Mutating a nanobody against a fungal GST domain protein

The target was a GST C-terminal domain-containing protein from the fungus Coemansia erecta, and the sequence used may be just one domain of it. The site was a mostly helical surface that mixes acidic and hydrophobic side chains.

Target sequence: MVARQVELRTQINDVYELALMHKIGSTEERKIVMEKFAGAARAIIRYHEKVLEANGGNGHYFGDRVTYMDIVVLAFFCALNGQIAADMPQALDFFSEQSAPLLNKVYTTTAREPALAEFVASFRK

Starting nanobody: QVQLVESGGGLVQAGGSLRLSCAASGYTFSTYVVGWYRQAPGKERELVAGISARLGITYYADSVKGRFTISRDNAKNTVYLQMNSLKPEDTAVYYCAAYGFGFGLREYWGQGTQVTVSS

Modelled complex:
Amino acid sequence: MVARQVELRTQINDVYELALMHKIGSTEERKIVMEKFAGAARAIIRYHEKVLEANGGNGHYFGDRVTYMDIVVLAFFCALNGQIAADMPQALDFFSEQSAPLLNKVYTTTAREPALAEFVASFRK
Amino acid sequence: QVQLVESGGGLVQAGGSLRLSCAASGYTFSTYVVGWYRQAPGKERELVAGISARLGITYYADSVKGRFTISRDNAKNTVYLQMNSLKPEDTAVYYCAAYGFGFGLREYWGQGTQVTVSS
């Protein structure tokens, strides 16, 4: 399912892009970017939550093991909780456990993986 | 590792134009957000212009709006800053910075190119 993974990854990359444009923009530009961020976040939640529900809501995008998309989401939430929230704390509200329960489950499930402990720690530097 | 090289700086008379280039090597530049910064003598580095990777969003500092244009050519793996109606106040070292989204937000800088605008 390479095409599906590219689609899912592209949506995450768009949110990263908007977060960065918010960081470097003026006050007026930040407002416009925030509205686009909200739209992008809602689109991710609608699509990714359905994909995760179709996999049984088990904390994985595919099957019952950590795969590529799980790591993508881990990295995204680490950045969201750190670098992104430092500039744009409102971003946390869009990806709350209430708004995105299955995405948060991917994050927490994948973050427990011992092989990824150093990767997770790199976001706190 | 991403390496950024700026070019196109130089000496120009007030009212003139220059086009700066920022070329990346080692990775496809098309997935990076790019910002142009400048630092004048005795001043802090300031963001001048920024361009998104995919979303068609640009940013300009108020001091350059209407005079400077940022653009990208993904086929050439290059981002440009077209600087028109140049003023002595635009004299600075200009830096490009690229922001990647691999595993975390990554920031890369070029060495800078001097722009000098004579009266």

All structures and binding changes here were computed, and none was measured in the lab. Residues are numbered sequentially along each chain, not by an antibody scheme.

At the start, the backbone of the binder's CDR2 loop hydrogen-bonded to target Glu17, and binder Arg54 formed a salt bridge with target Asp14. Val33 in CDR1 lay against the target's Leu20 and Met21, while CDR3 reached target Tyr16, Gln83 and Phe119. A script made each candidate by mutating the baseline, meaning the best design so far.

The first candidate had threonine in place of Tyr59, a CDR2 residue that rested against target Gly25, Ser26 and Glu29. For this binder, the mutation was predicted to help binding, and it entered the baseline. Thr59 touched target Met21, Ile24 and Gly25 and hydrogen-bonded to Glu29. With both a methyl and a hydroxyl, threonine probably suited this border between hydrophobic and charged surface.

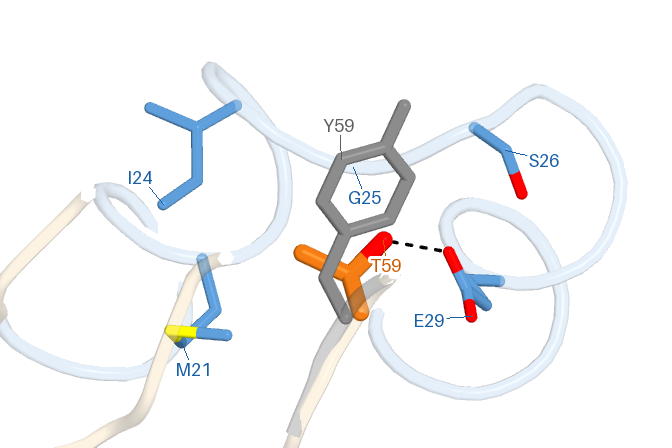
Threonine (orange) in place of Tyr59 (gray), with target Met21, Ile24, Gly25, Ser26 and Glu29 in blue. In every panel, a dashed line is a polar contact in that particular model; the discussion ignores those that don't recur across predictions.

Next came leucine in place of Arg106, a CDR3 residue with no consistent target contact. Once leucine was in the sequence, predicted affinity was about the same, so the baseline stood. Leu106 made no lasting contact either, which may be why losing the charge mattered little.

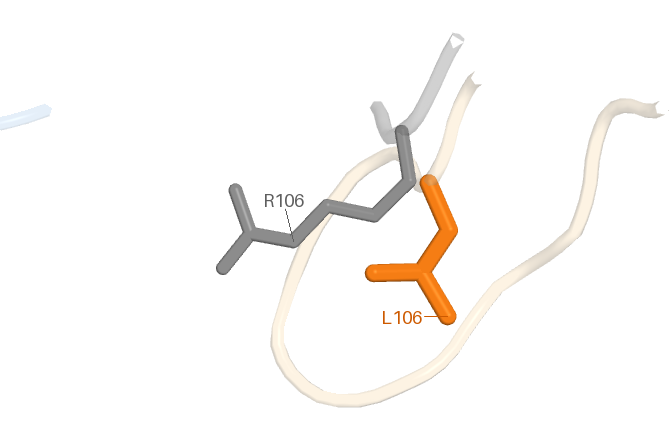
Leucine in place of Arg106, with no target residue near enough to draw.

The third candidate combined leucine in place of Ser52, proline in place of Ile57 and threonine in place of Gly104. In CDR2, Ser52 touched target Met21, and Ile57 touched Met21 and Lys36. In CDR3, Gly104 grazed target Tyr16 and Phe123. The model said the trio greatly weakened the interface, and it was dropped. The binder could not be placed reliably, so there were no new contacts to read. Leucine may have crowded the interface, or proline distorted CDR2, but no mutation could be singled out.

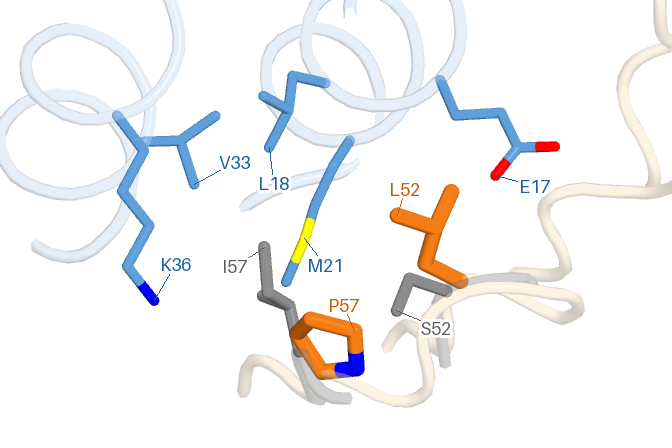
Leucine in place of Ser52 and proline in place of Ile57, with target Glu17, Leu18, Met21 and Lys36.

The fourth had methionine in place of Val34 in CDR1, plus tyrosine in place of Phe101 and proline in place of Phe103 in CDR3. Val34 had no regular target partner. Phe101 lay against target Asn13, Tyr16 and Leu20, and Phe103 against target Ile71, Ala75 and Phe119. This form was predicted to perform far better than the baseline, and replaced it.

Tyr101 nestled among target Tyr16, Ala19, Leu20, Gln83 and Ile84 and hydrogen-bonded to Asp87. Pro103 met target Ser122 and Phe123, while binder Met34 stayed out of contact. Target Gln83 traded binder Leu105 for Arg106 and gained a hydrogen bond to the binder's Gly102 backbone. Plausibly the tyrosine hydroxyl anchored the loop while proline stiffened it, though their contributions were not separated.

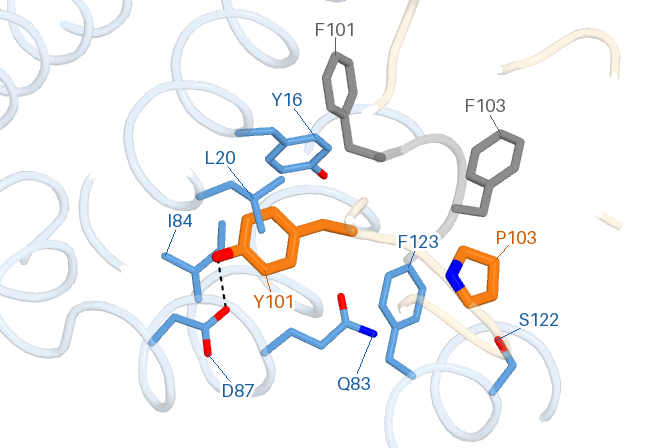
Tyrosine in place of Phe101 and proline in place of Phe103, with target Tyr16, Leu20, Gln83, Asp87 and Phe123.

Then came glutamine in place of Tyr32, which made no stable contact from CDR1, and arginine in place of Gly100, which brushed target Leu20 from CDR3. With these mutations, the design ranked above the baseline as a predicted binder, and both were kept. Gln32 hydrogen-bonded to target Asn13 and touched Tyr16 and Glu17. Binder Arg100 still only brushed the target, and binder Arg54 gained contact with target Thr10. The benefit could have come from removing the tyrosine ring or replacing a flexible glycine, as well as from any new contact.

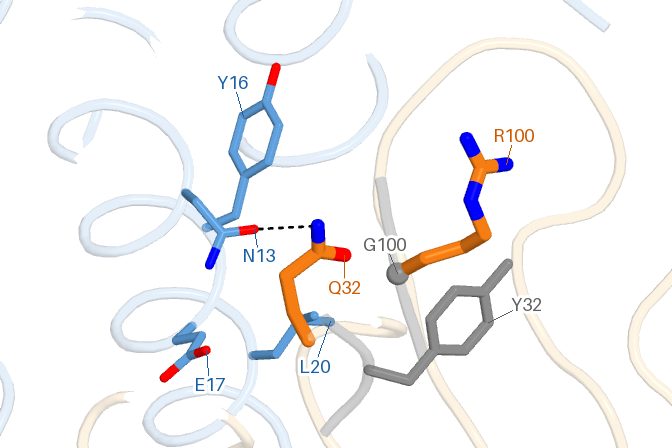
Glutamine in place of Tyr32 and arginine in place of Gly100, with target Asn13, Tyr16, Glu17 and Leu20.

The sixth candidate had tyrosine in place of Arg54, alanine in place of Ile57 and tyrosine in place of Arg100. Arg54 touched target Thr10, paired with Asp14 and bonded to Glu17 through its backbone. Ile57 met target Met21, and Arg100 skimmed target Leu20. All told, the variant was predicted to bind more weakly and was set aside. Tyr54 kept the backbone bond but lost the salt bridge and the Thr10 contact, while the other positions kept their partners. Losing the charge opposite target Asp14 was a likely contributor.

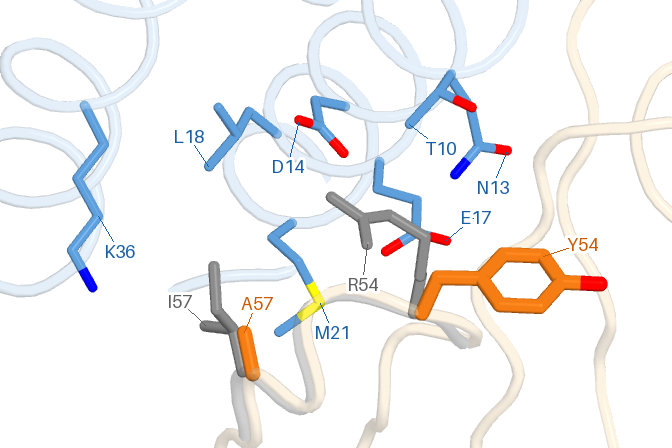
Tyrosine in place of Arg54 and alanine in place of Ile57, with target Thr10, Asp14, Glu17 and Met21.

The seventh put asparagine in place of Arg54, the partner of target Asp14, and phenylalanine in place of Gly102, whose backbone bonded to target Gln83. For this binder, the pair severely hindered modelled binding and was rejected. The binder shifted, with Phe102 lying against target Tyr68, Ile71, Val72 and Ala75. Asn54 hydrogen-bonded to target Glu17, but binder Ser52 and Leu55 stopped doing so, and the salt bridge was gone. New hydrophobic contact apparently could not repay the lost polar anchors.

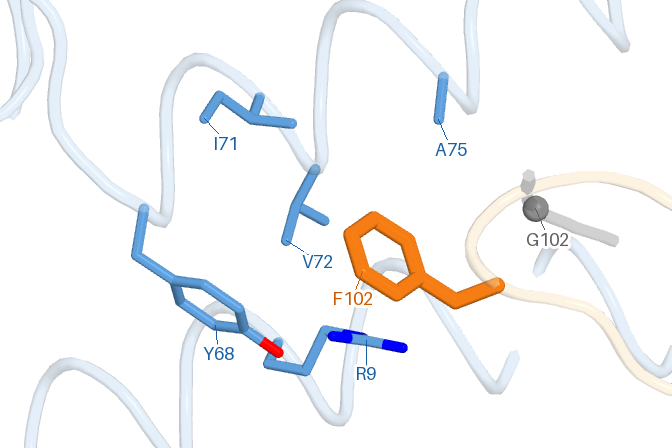
Phenylalanine in place of Gly102, with the old binder overlaid on the new pose beside target Tyr68, Ile71, Val72 and Ala75.

Another candidate carried leucine in place of Thr58, which grazed target Met21 and Glu29 from CDR2, and tyrosine in place of Pro103, which sat against target Phe123. Once these were in the sequence, expected affinity was far lower, and neither was kept. Leu58 remained peripheral, but Tyr103 reached target Tyr68 in a shifted pose, and binder Tyr101 lost target Ala19, Gln83 and Ile84. This suggested that proline had helped seat the nearby tyrosine.

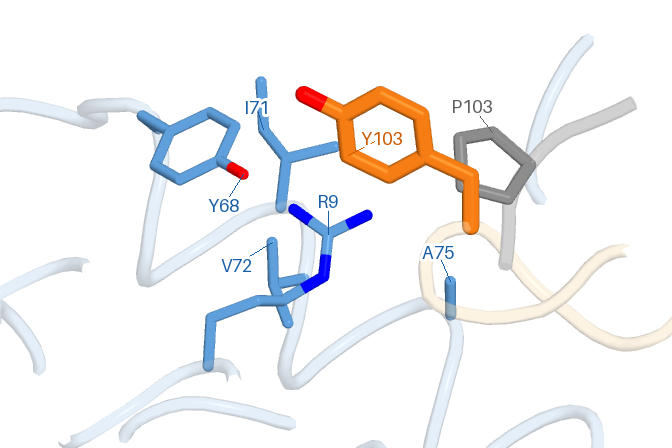
Tyrosine in place of Pro103, with the old binder overlaid on the new pose beside target Arg9, Tyr68 and Ile71.

The ninth had lysine in place of Gly50, serine in place of Thr58 and serine in place of Gly102. Gly50 in CDR2 lightly touched target Met21 and Ile24, Thr58 skimmed target Met21 and Glu29, and Gly102 bonded to target Gln83. The model said these mutations sharply weakened the interface, so the baseline held.

Lys50 gained a salt bridge to target Glu29 and a hydrogen bond to the Ile24 backbone. But the binder moved: its Ser58 lost contact, its Ser102 merely grazed target Tyr16, and its Tyr101 lost the bond to target Asp87. One or both glycines may have occupied spaces too tight for a side chain.

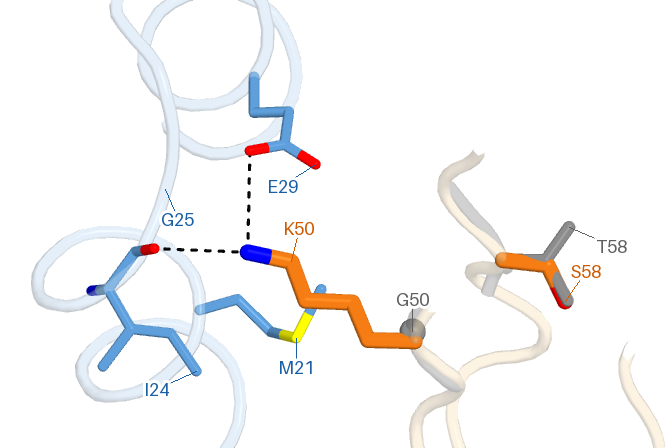
Lysine in place of Gly50 and serine in place of Thr58, with the old binder overlaid on the new pose beside target Met21, Ile24 and Glu29.

The tenth restored the starting CDR3, with glycine in place of Arg100, phenylalanine in place of Tyr101 and phenylalanine in place of Pro103. The outgoing residues respectively brushed target Leu20, filled the patch around target Asp87 and touched target Phe123. This form performed far worse than the baseline in the prediction and was discarded. In an altered pose, Phe101 touched only target Asn13 and Tyr16, Phe103 met target Phe119, and Gly100 had no steady partner. Hydrogen bonds to target Asp87 and Gln83 vanished, along with some to Glu17. Since binder Met34 was still present, the result pointed to CDR3 as the source of the fourth candidate's gain.

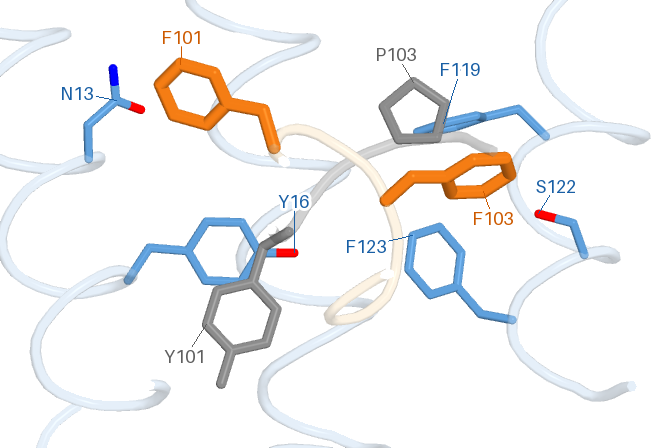
Phenylalanine in place of both Tyr101 and Pro103, with the old binder overlaid on the new pose beside target Asn13, Tyr16, Phe119 and Phe123.

Next were arginine in place of Val33, which lay against target Leu20 and Met21, and glutamine in place of Arg106, which touched target Gln83. With this pair, predicted binding ranked far below the baseline, which was retained. Arg33 kept valine's partners and added target Ile24, while Gln106 lost contact. Binder Ser52, Arg54 and Leu55 all lost hydrogen bonds to target Glu17. A long, charged side chain on this hydrophobic patch may have pried CDR2 loose.

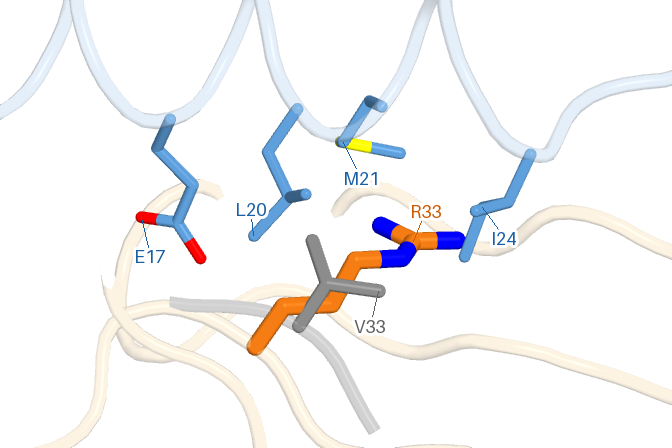
Arginine in place of binder Val33, with target Glu17, Leu20, Met21 and Ile24.

The twelfth had leucine in place of Gln32, phenylalanine in place of Ile51 and lysine in place of Arg54. Gln32 bonded to target Asn13, Ile51 grazed target Met21 from CDR2, and Arg54 engaged target Thr10, Asp14 and Glu17. All told, the variant was computed to bind more weakly and was not adopted. Leu32 and Phe51 made only glancing contact. Lys54 preserved the salt bridge, but both it and binder Ala53 lacked the earlier backbone bonds to target Glu17. Positive charge alone may not have been enough to preserve the loop's fit, though any of the mutations could have disturbed it.

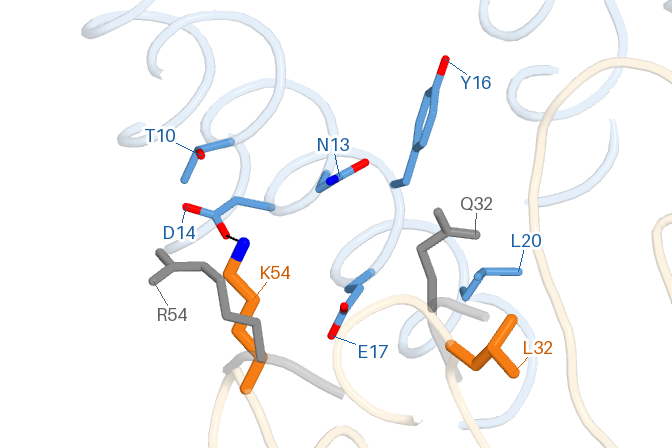
Lysine in place of Arg54 and leucine in place of Gln32, with target Thr10, Asn13, Asp14 and Glu17.

Then came isoleucine in place of Thr58, at the fringe of target Met21 and Glu29. For this binder, the mutation was predicted to be roughly neutral, and threonine stayed. Ile58 was just as marginal, although neighbouring Thr59 gained packing against target Glu29. The side chain at position 58 seemed to contribute little.

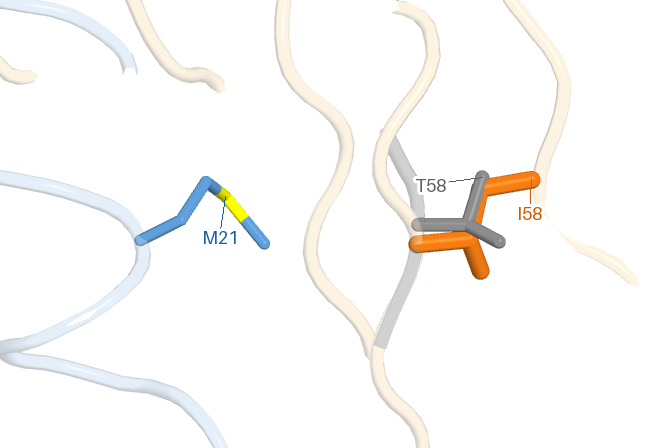
Isoleucine in place of Thr58, with target Met21.

The fourteenth put valine in place of Gln32, which hydrogen-bonded to target Asn13 and touched Tyr16 and Glu17. Once valine was in the sequence, computed affinity was essentially unchanged, and the baseline kept glutamine. Val32 made no persistent contact, so the glutamine's interactions looked dispensable. The fifth candidate may have owed more to losing Tyr32 or gaining Arg100.

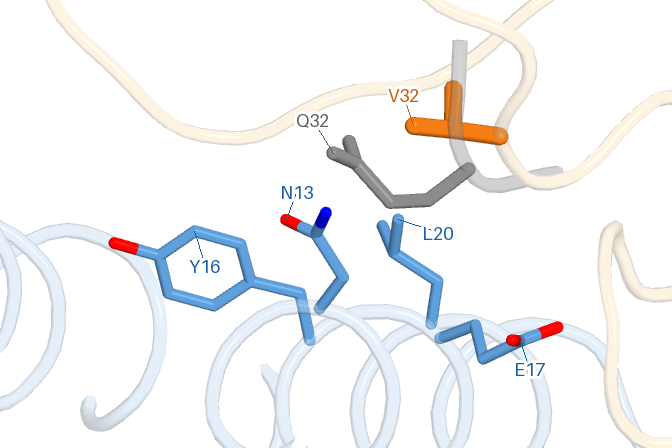
Valine in place of Gln32, with target Asn13, Tyr16, Glu17 and Leu20.

The fifteenth combined serine in place of Phe29, leucine in place of Ala53 and leucine in place of Arg106. Phe29 in CDR1 had no regular target partner, Ala53 bonded through its backbone to target Glu17, and Arg106 touched target Gln83. The model said the combination strengthened the interface, and all three were kept. Ser29 stayed out of contact, both leucines retained their predecessors' partners, and a hydrogen bond appeared between the backbones of binder Gly104 and target Ser122. That bond may have helped, but contacts at the mutated positions did not explain the gain.

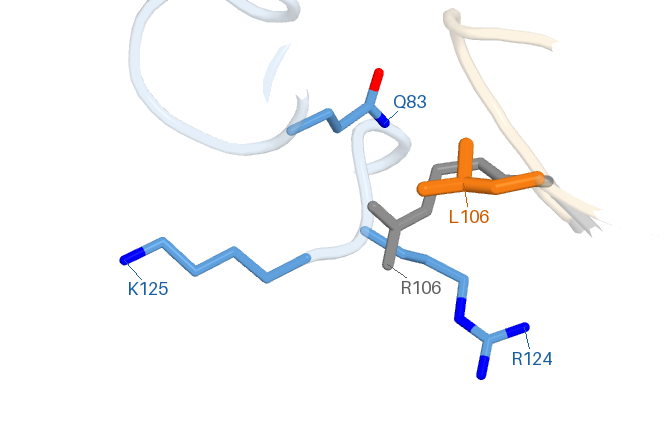
Leucine in place of Arg106, with target Gln83, Arg124 and Lys125.

That candidate was the best overall, with a confidently modelled interface and far better predicted binding than the start.

Final nanobody: QVQLVESGGGLVQAGGSLRLSCAASGYTSSTQVMGWYRQAPGKERELVAGISLRLGITTYADSVKGRFTISRDNAKNTVYLQMNSLKPEDTAVYYCAAYRYGPGLLEYWGQGTQVTVSS

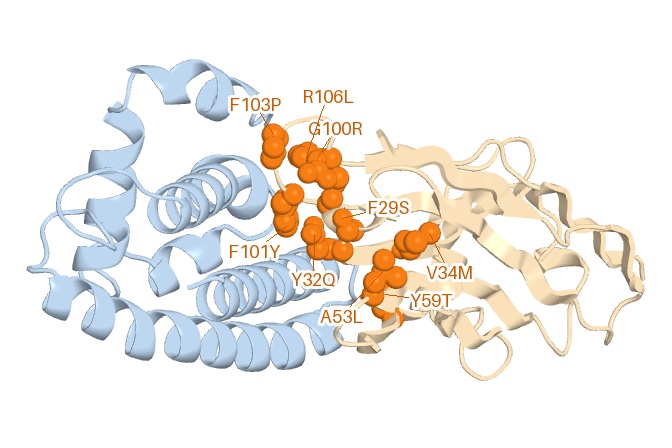
The final complex, with the target in pale blue, the binder in pale orange and side chains that differ from the start as orange spheres.

Against this target, the predictions favored two anchors with hydrophobic contact between them. One was CDR2, where Ser52 and the backbone of residues 53 to 55 held target Glu17, and arginine at 54 paired with target Asp14. The other was CDR3, with tyrosine at 101 reaching target Asp87, glycine at 102 bonding to target Gln83, and proline at 103 against target Phe123. The target's Leu20, Met21 and Ile24 were covered by binder Val33, Leu47, Ile57 and Tyr99, along with a compact threonine at 59 that also bonded to target Glu29.

Single mutations at binder positions 32, 58 and 106 were tolerated. The predictions went against candidates with larger residues at 33, 50, 52 or 102, an aromatic ring at 103, or a replacement for Arg54, although each of those came with other mutations. They favored keeping both anchors seated over adding contacts that moved the binder.